The target is the Ragulator complex protein LAMTOR5 homolog from Ixodes scapularis.

Target sequence: MEAPLVKCLDEILDSGAVGVICADKDGLALHSAGQVQLRAAGVITALASLAKQIDPSCDTTPTIHLESDSLDVYIQQKEQVSLAVYSTPKK

Starting nanobody binder, numbered sequentially along its chain: EVQLVESGGGLVQPGRSLTLSCAASGSTFGINRDGWYRQAPGKQRELVAAIFLYQEHYADSVKGRFTISRDNAKNSIYLQMNSLRPEDTALYYCARTDFLDRGLEYWGQGTQVTVSS

A model of the two together, with the target as the first chain:
């Protein structure tokens, strides 16, 4: 799992992200790359878990998009893994 | 099962426009990199345009003429091709990299674009 995951995170950065965190179901960072703070892994996982409650009848996991003046964050959870991608704001 | 289906190809005269569409099914939108690639006879497949989140990338040969876009509600990817040239003649593929699924790549079967008089 280590090599394919590392390659995946590298591809995310090469696609234009400034940072990425992958966390397990308990909020522990599995891997990260770029400009991120590992302590956010727990918050990312909690946000993804709470987002499922908005429409519990939906089979698909929602994607969370947080916009700010300095940073955008995209969070999605699948199969007990949470992925957070940090990007520059859309202009 | 994830499937990508391209449409919108055809025969057009130089200088005209086409819009390619790629409908994704079997997966929802999410943290994906989507792209259009093309392969002309006797050449290697090349990246034409890619979109990740809101960031777009274009091959130098198509900058200013082609625009990639994505409609998340329809789970669809588009390529607007303006000012078409004979050298744009190729089989055009859409592709999706699903980063949440270990970076798996999904490819369409392609749609032919032919630019000639």
């Amino acid at each position: 799992m280590e090599a394919p995951l590392v390659k995946c995170l590298d591809e995310i950065l090469d696609s234009g992200a400034v940072g990425v965190i992958c966390a397990d179901k308990d909020g522990l960072a599995l891997h990260s790359a770029g400009q991120v703070q590992l302590r956010a892994a727990g918050v990312i996982t909690a946000l993804a878990s709470l987002a499922k409650q908005i429409d519990p009848s939906c089979d698909t996991t929602p994607t969370i998009h947080l916009e700010s003046d300095s940073l955008d964050v995209y969070i999605q959870q699948k199969e007990q893994v949470s992925l957070a991608v940090y990007s520059t704001p859309k202009k | 099962e994830v499937q990508l289906v391209e449409s919108g190809g055809g025969l057009v005269q130089p200088g005209r426009s086409l819009t390619l569409s790629c409908a994704a099914s079997g997966s929802t939108f999410g943290i994906n990199r989507d792209g259009w690639y093309r392969q002309a006879p006797g050449k290697q497949r090349e990246l034409v345009a890619a979109i990740f989140l809101y960031q777009e990338h274009y091959a130098d040969s198509v900058k200013g003429r082609f625009t990639i876009s994505r409609d998340n509600a329809k789970n669809s990817i588009y390529l607007q091709m303006n000012s078409l040239r004979p050298e744009d003649t190729a089989l055009y593929y859409c592709a999706r990299t699903d980063f949440l699924d270990r970076g798996l790549e999904y490819w369409g079967q392609g749609t032919q674009v032919t630019v000639s008089s």

Nothing was measured in the lab: every structure and outcome here is a computer prediction.

The first trial made the change F52H in the binder's CDR2 loop, where the phenylalanine rested against target I12, S15 and V85. It was predicted to weaken binding. No reliable bound structure emerged, but a smaller, more polar ring probably suited this largely nonpolar patch less well.

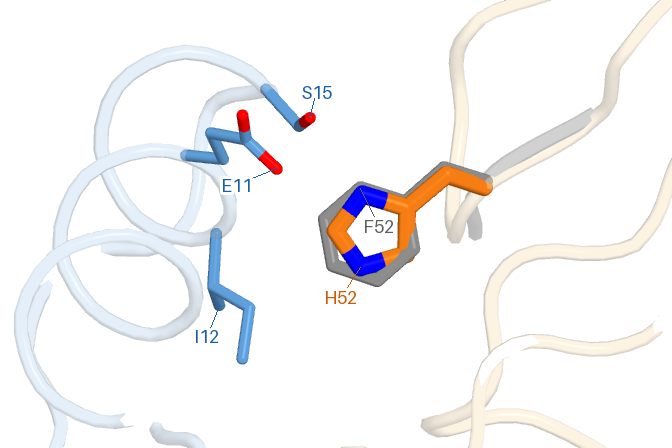
F52H near target E11, I12 and S15, with the old binder overlaid on the new pose, the old side chain gray, the new one orange and target residues blue. Each close-up shows one of several predicted models, with close polar atoms joined by dashes; the text goes by what most predictions agree on, which may be fewer bonds.

F52G/Q55H removed the same ring and replaced a CDR2 glutamine that lay against target G16 and hydrogen-bonded to S87 and T88. The pair underperformed the starting design in silico and could not be placed with confidence. Lost packing at position 52 would fit both trials, although Q55H may have contributed.

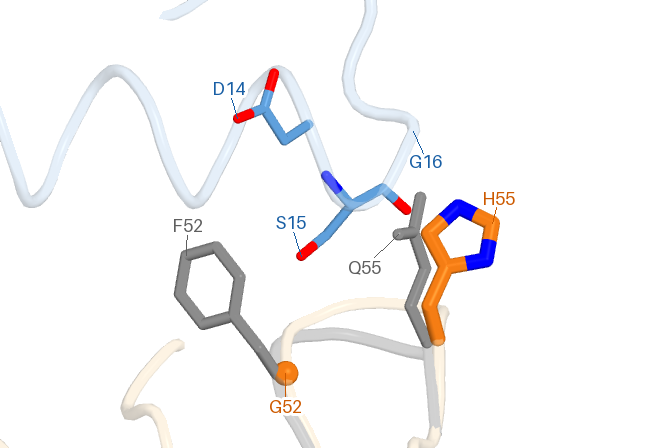
F52G/Q55H near target D14, S15 and G16, with the old binder overlaid on the new pose.

In CDR3, L100G removed a side chain that pressed against target Q76, K78 and L83. This was predicted to strengthen binding and was carried forward. Glycine only grazed those residues and a few contacts elsewhere disappeared, but binder D101 now packed against target K78, its salt-bridge partner. Less bulk or a more flexible backbone may have let the loop settle there.

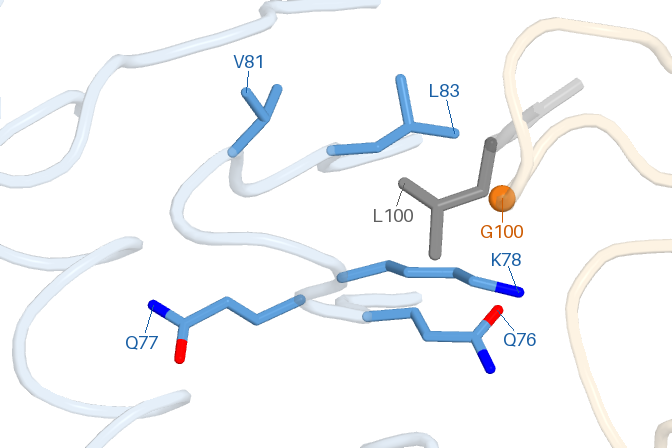
L100G beside target Q76, K78 and L83.

G100L/G103A restored that leucine and added a methyl group at binder G103, which skimmed target C8. The result fell far below the best design so far in silico. With no dependable pose, crowding in CDR3 is only an inference, though it agrees with the previous trial.

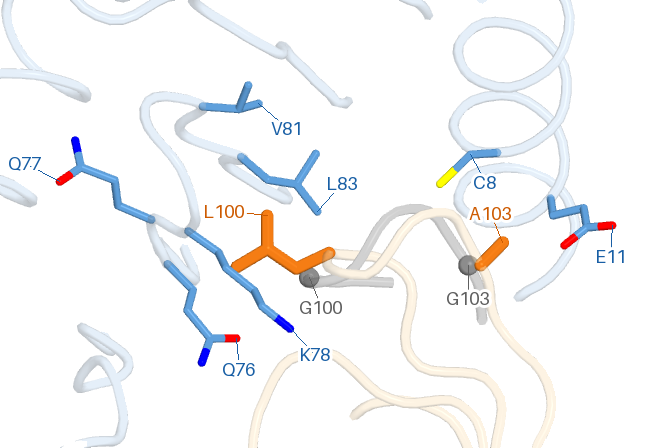
G100L/G103A near target C8, Q76, K78 and L83.

Next, Y54F/G100F took the hydroxyl off a CDR2 tyrosine lying against target K90 and put a ring on the glycine near Q76, K78 and L83. Predicted binding weakened sharply, and the binder's placement became uncertain. Bulk at position 100 was again a suspect, but the missing hydroxyl could not be excluded.

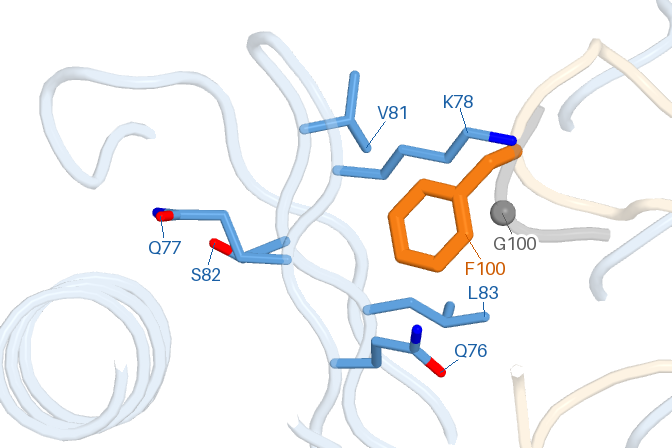
G100F near target Q76, K78 and L83, with the old binder overlaid on the new pose.

G30T/F99Y altered a CDR1 glycine that brushed target T63 and Q76, and a CDR3 phenylalanine seated against E11 and I12. It underperformed by a wide margin in silico, leaving no trustworthy pose. A branched residue may have strained CDR1, or the tyrosine hydroxyl may have been costly to bury.

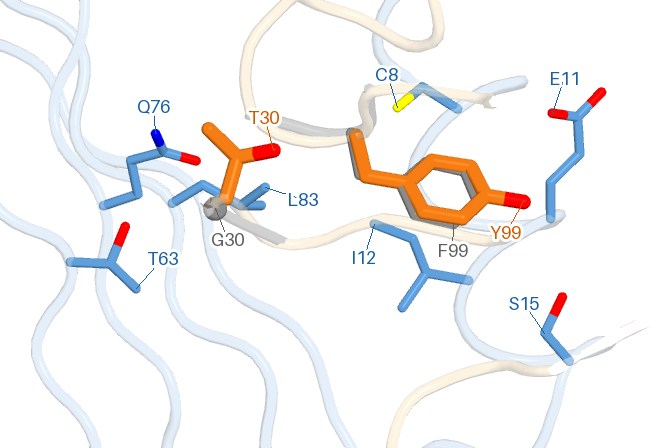
G30T/F99Y near target E11, I12, T63 and Q76.

F99N/G103W exchanged the ring on target E11 and I12 for a small amide, and the glycine near C8 for tryptophan. Binding was predicted to be much weaker. No contacts could be read reliably, so lost nonpolar packing at 99 and excess bulk at 103 both remained plausible causes.

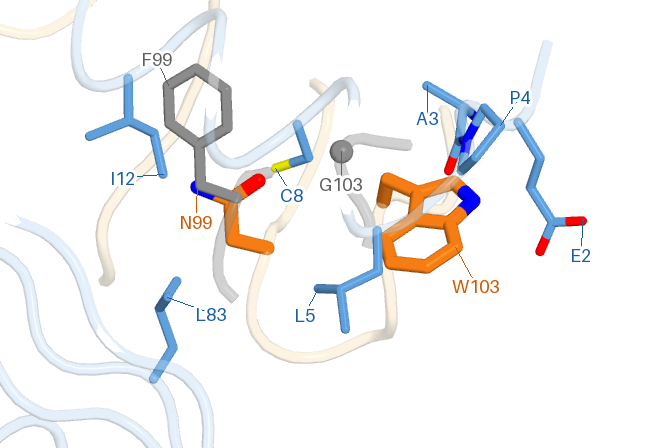
F99N/G103W near target L5, C8 and I12.

Q55L/D101E replaced the glutamine that hydrogen-bonded to target S87 and the G16 backbone, and lengthened the aspartate paired with K78. This trial underperformed in silico. The glutamate kept the salt bridge, while leucine still touched G16 but lost the hydrogen bonds, and binder F52 slipped off target I12. Those losses may explain the decline better than the longer acid does.

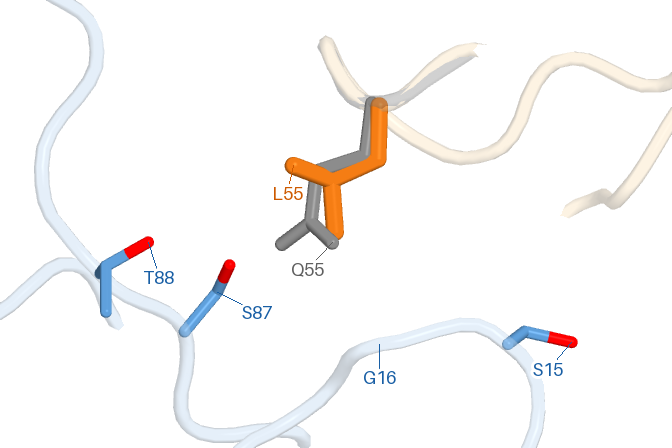
Q55L beside target G16, S87 and T88.

Y54H/R102F changed the tyrosine against target K90 and a CDR3 arginine that scarcely reached C8. It outperformed the best design so far in silico, and both changes were kept. H54 stayed against K90, F102 met target V81, and binder L53 gained contact with target A17, V85 and S87. New packing or removal of a positive charge may have helped, but neither change was tested alone.

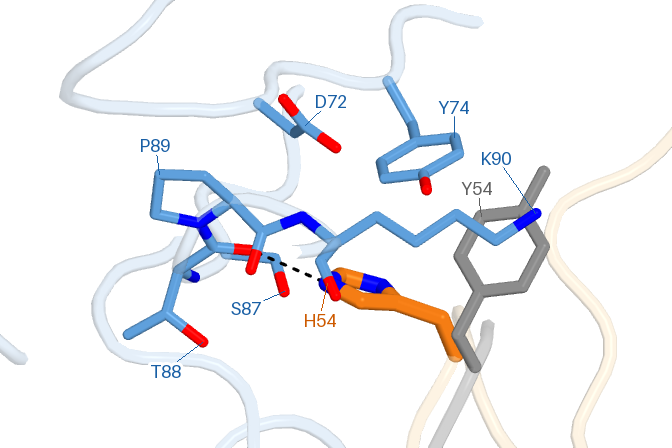
Y54H beside target T88, P89 and K90.

Back in CDR1, G30S/I31F altered the glycine near target T63 and Q76 and an isoleucine nestled among Y74, L83 and V85. The pair was predicted to weaken binding greatly. Yet S30 hydrogen-bonded to T63 and, through its backbone, Q76, while F31 kept the isoleucine's partners and added target I75. Binder L53 lost its newly gained contacts, suggesting that a bulkier CDR1 fitted at the expense of CDR2.

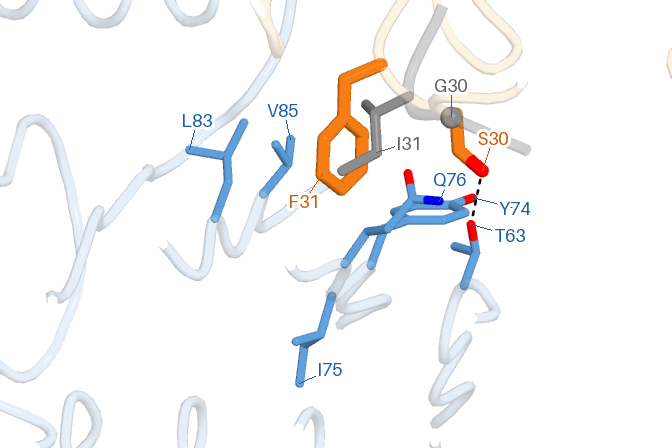
G30S/I31F among target T63, Y74, Q76, L83 and V85.

I31D/Q55S put an acid in place of that isoleucine on target Y74, L83 and V85, and shortened the glutamine bonded to the G16 backbone. It fared far worse in silico and gave no convincing complex. Burying a charge in a hydrophobic patch is usually costly, though serine's shorter reach may also have mattered.

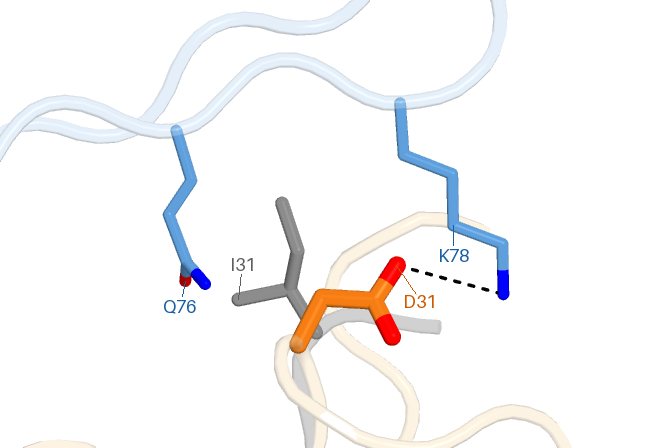
I31D near target Q76 and K78, with the old binder overlaid on the new pose.

F29R/D101V replaced a CDR1 ring lightly touching target T63 and Q76, along with the aspartate bridging to K78. Predicted binding was essentially unchanged, and the pair was not kept. R29 made a backbone hydrogen bond to Q76, and V101 hardly reached K78. Binder D98 formed a salt bridge with that lysine instead, perhaps compensating.

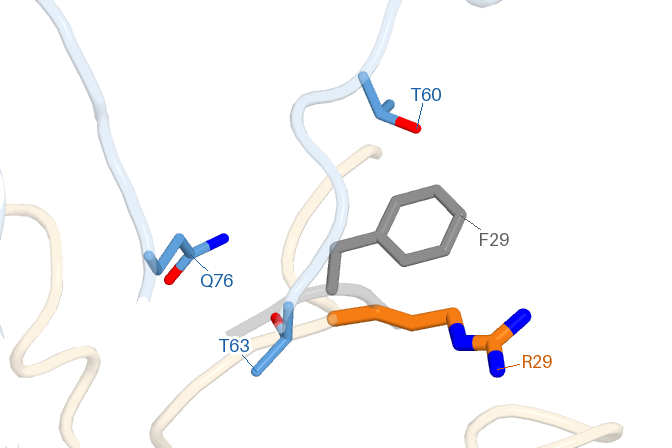
F29R near target T60, T63 and Q76.

F99V/F102Y changed two CDR3 rings, the first against target E11 and I12, the second against V81. A large drop in predicted binding followed, with no reliable pose. Every replacement of F99 had now accompanied a steep decline, which suggests that phenylalanine fitted especially well, although each came with a second change.

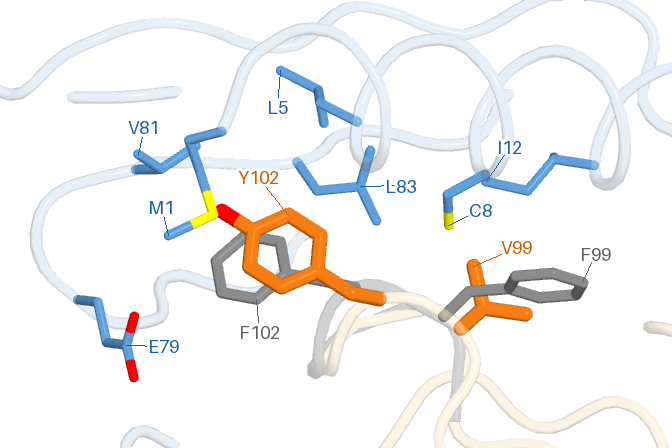
F99V/F102Y near target C8, I12 and V81.

F29Y/Q55Y placed tyrosines at the ring skimming target T63 and Q76 and at the glutamine on G16. This was predicted to strengthen binding, and both were carried forward. Y29 packed against T63, while Y55 lay on target G16 and S87 and hydrogen-bonded to the G16 backbone and T88. Binder H54 also bonded to T88. Together these gains may have outweighed L53's lost contacts with target A17, V85 and S87.

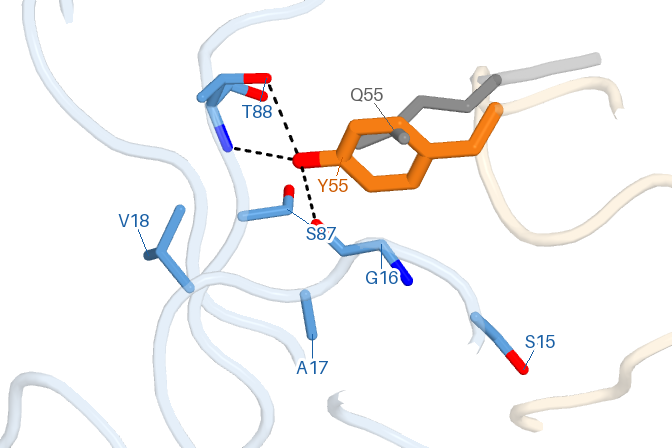
Q55Y beside target G16, S87 and T88.

The single change F102N swapped the ring on target V81 for a small polar side chain. It roughly matched the best design so far in silico and was not adopted. N102 only brushed target L5 and C8, while CDR1 gained contacts. The V81 packing therefore seemed dispensable, and the earlier gain from Y54H/R102F may have owed more to histidine or to losing arginine.

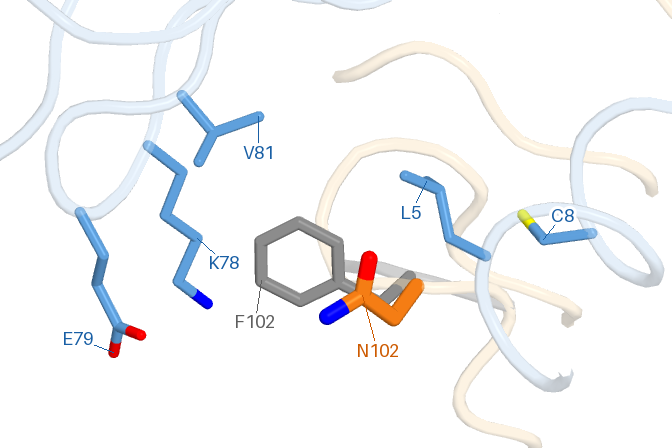
F102N near target L5, C8 and V81.

G30N/D101Y changed the glycine by target T63 and Q76 and the aspartate paired with K78. Binding was predicted to weaken. N30 hydrogen-bonded to Q76 and K78, Y101 leaned on K78, and binder D98 took over the salt bridge, but H54 lost target K90. These contacts do not clearly explain the result, though every trial replacing G30 had done worse.

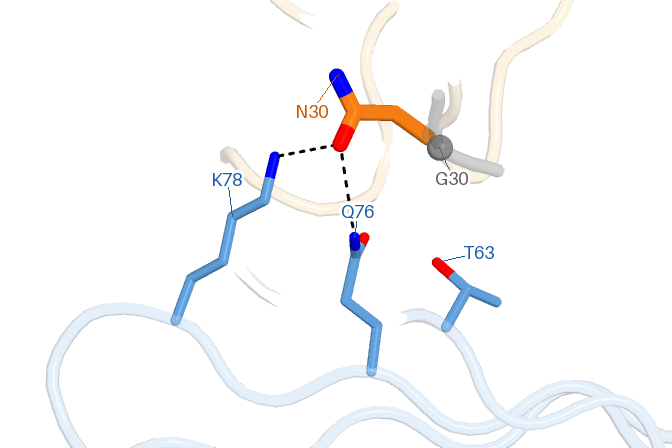
G30N beside target T63, Q76 and K78.

D101Y/G103L replaced the same partner of target K78, together with the glycine near C8. It underperformed in silico. Y101 packed against target K78 and E79, L103 met K7, C8 and E11, and binder D98 again bridged to K78. However, H54 lost its packing on target T88 and K90, so extra bulk in CDR3 may have disturbed CDR2.

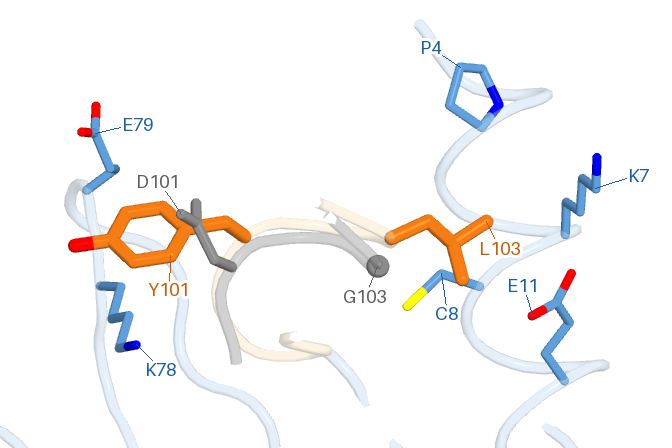
D101Y/G103L near target K7, C8, E11, K78 and E79.

The best design overall was F29Y/Y54H/Q55Y/L100G/R102F. It far outperformed the starting nanobody in silico, and its interface was predicted with moderate confidence.

Final sequence: EVQLVESGGGLVQPGRSLTLSCAASGSTYGINRDGWYRQAPGKQRELVAAIFLHYEHYADSVKGRFTISRDNAKNSIYLQMNSLRPEDTALYYCARTDFGDFGLEYWGQGTQVTVSS

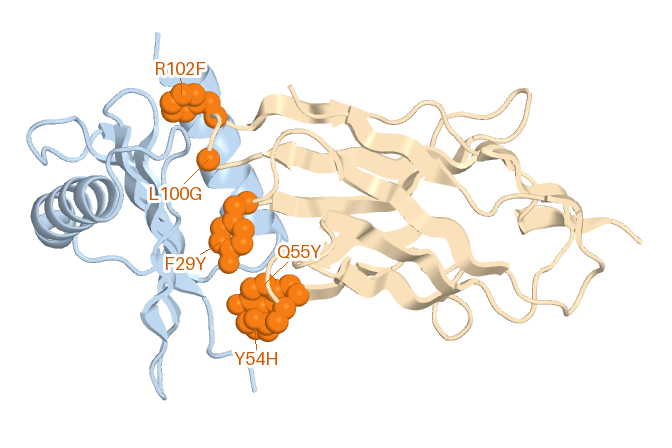
The whole final complex, with the target pale blue, the binder pale orange and side chains that differ from the start as orange spheres.

Against this target, the predictions favor nonpolar anchors of the existing size: binder I31 on target Y74 and V85, F52 on I12 and S15, and F99 on the helix bearing C8, E11 and I12. Of these, only F52 was changed alone. Around target G16, S87, T88 and K90, they favor rings that can also hydrogen-bond, as binder H54 and Y55 did, with Y29 resting on target T63, though all three arrived in paired changes.

In CDR3, the predictions favor glycine at 100 and are consistent with keeping an acid within reach of target K78, while position 102 accepted either phenylalanine or asparagine. They argue against polar replacements for the anchors and, less directly, against enlarging binder G30, I31 or G103. Added contacts in one loop did not reliably improve predicted binding when another loop lost its own.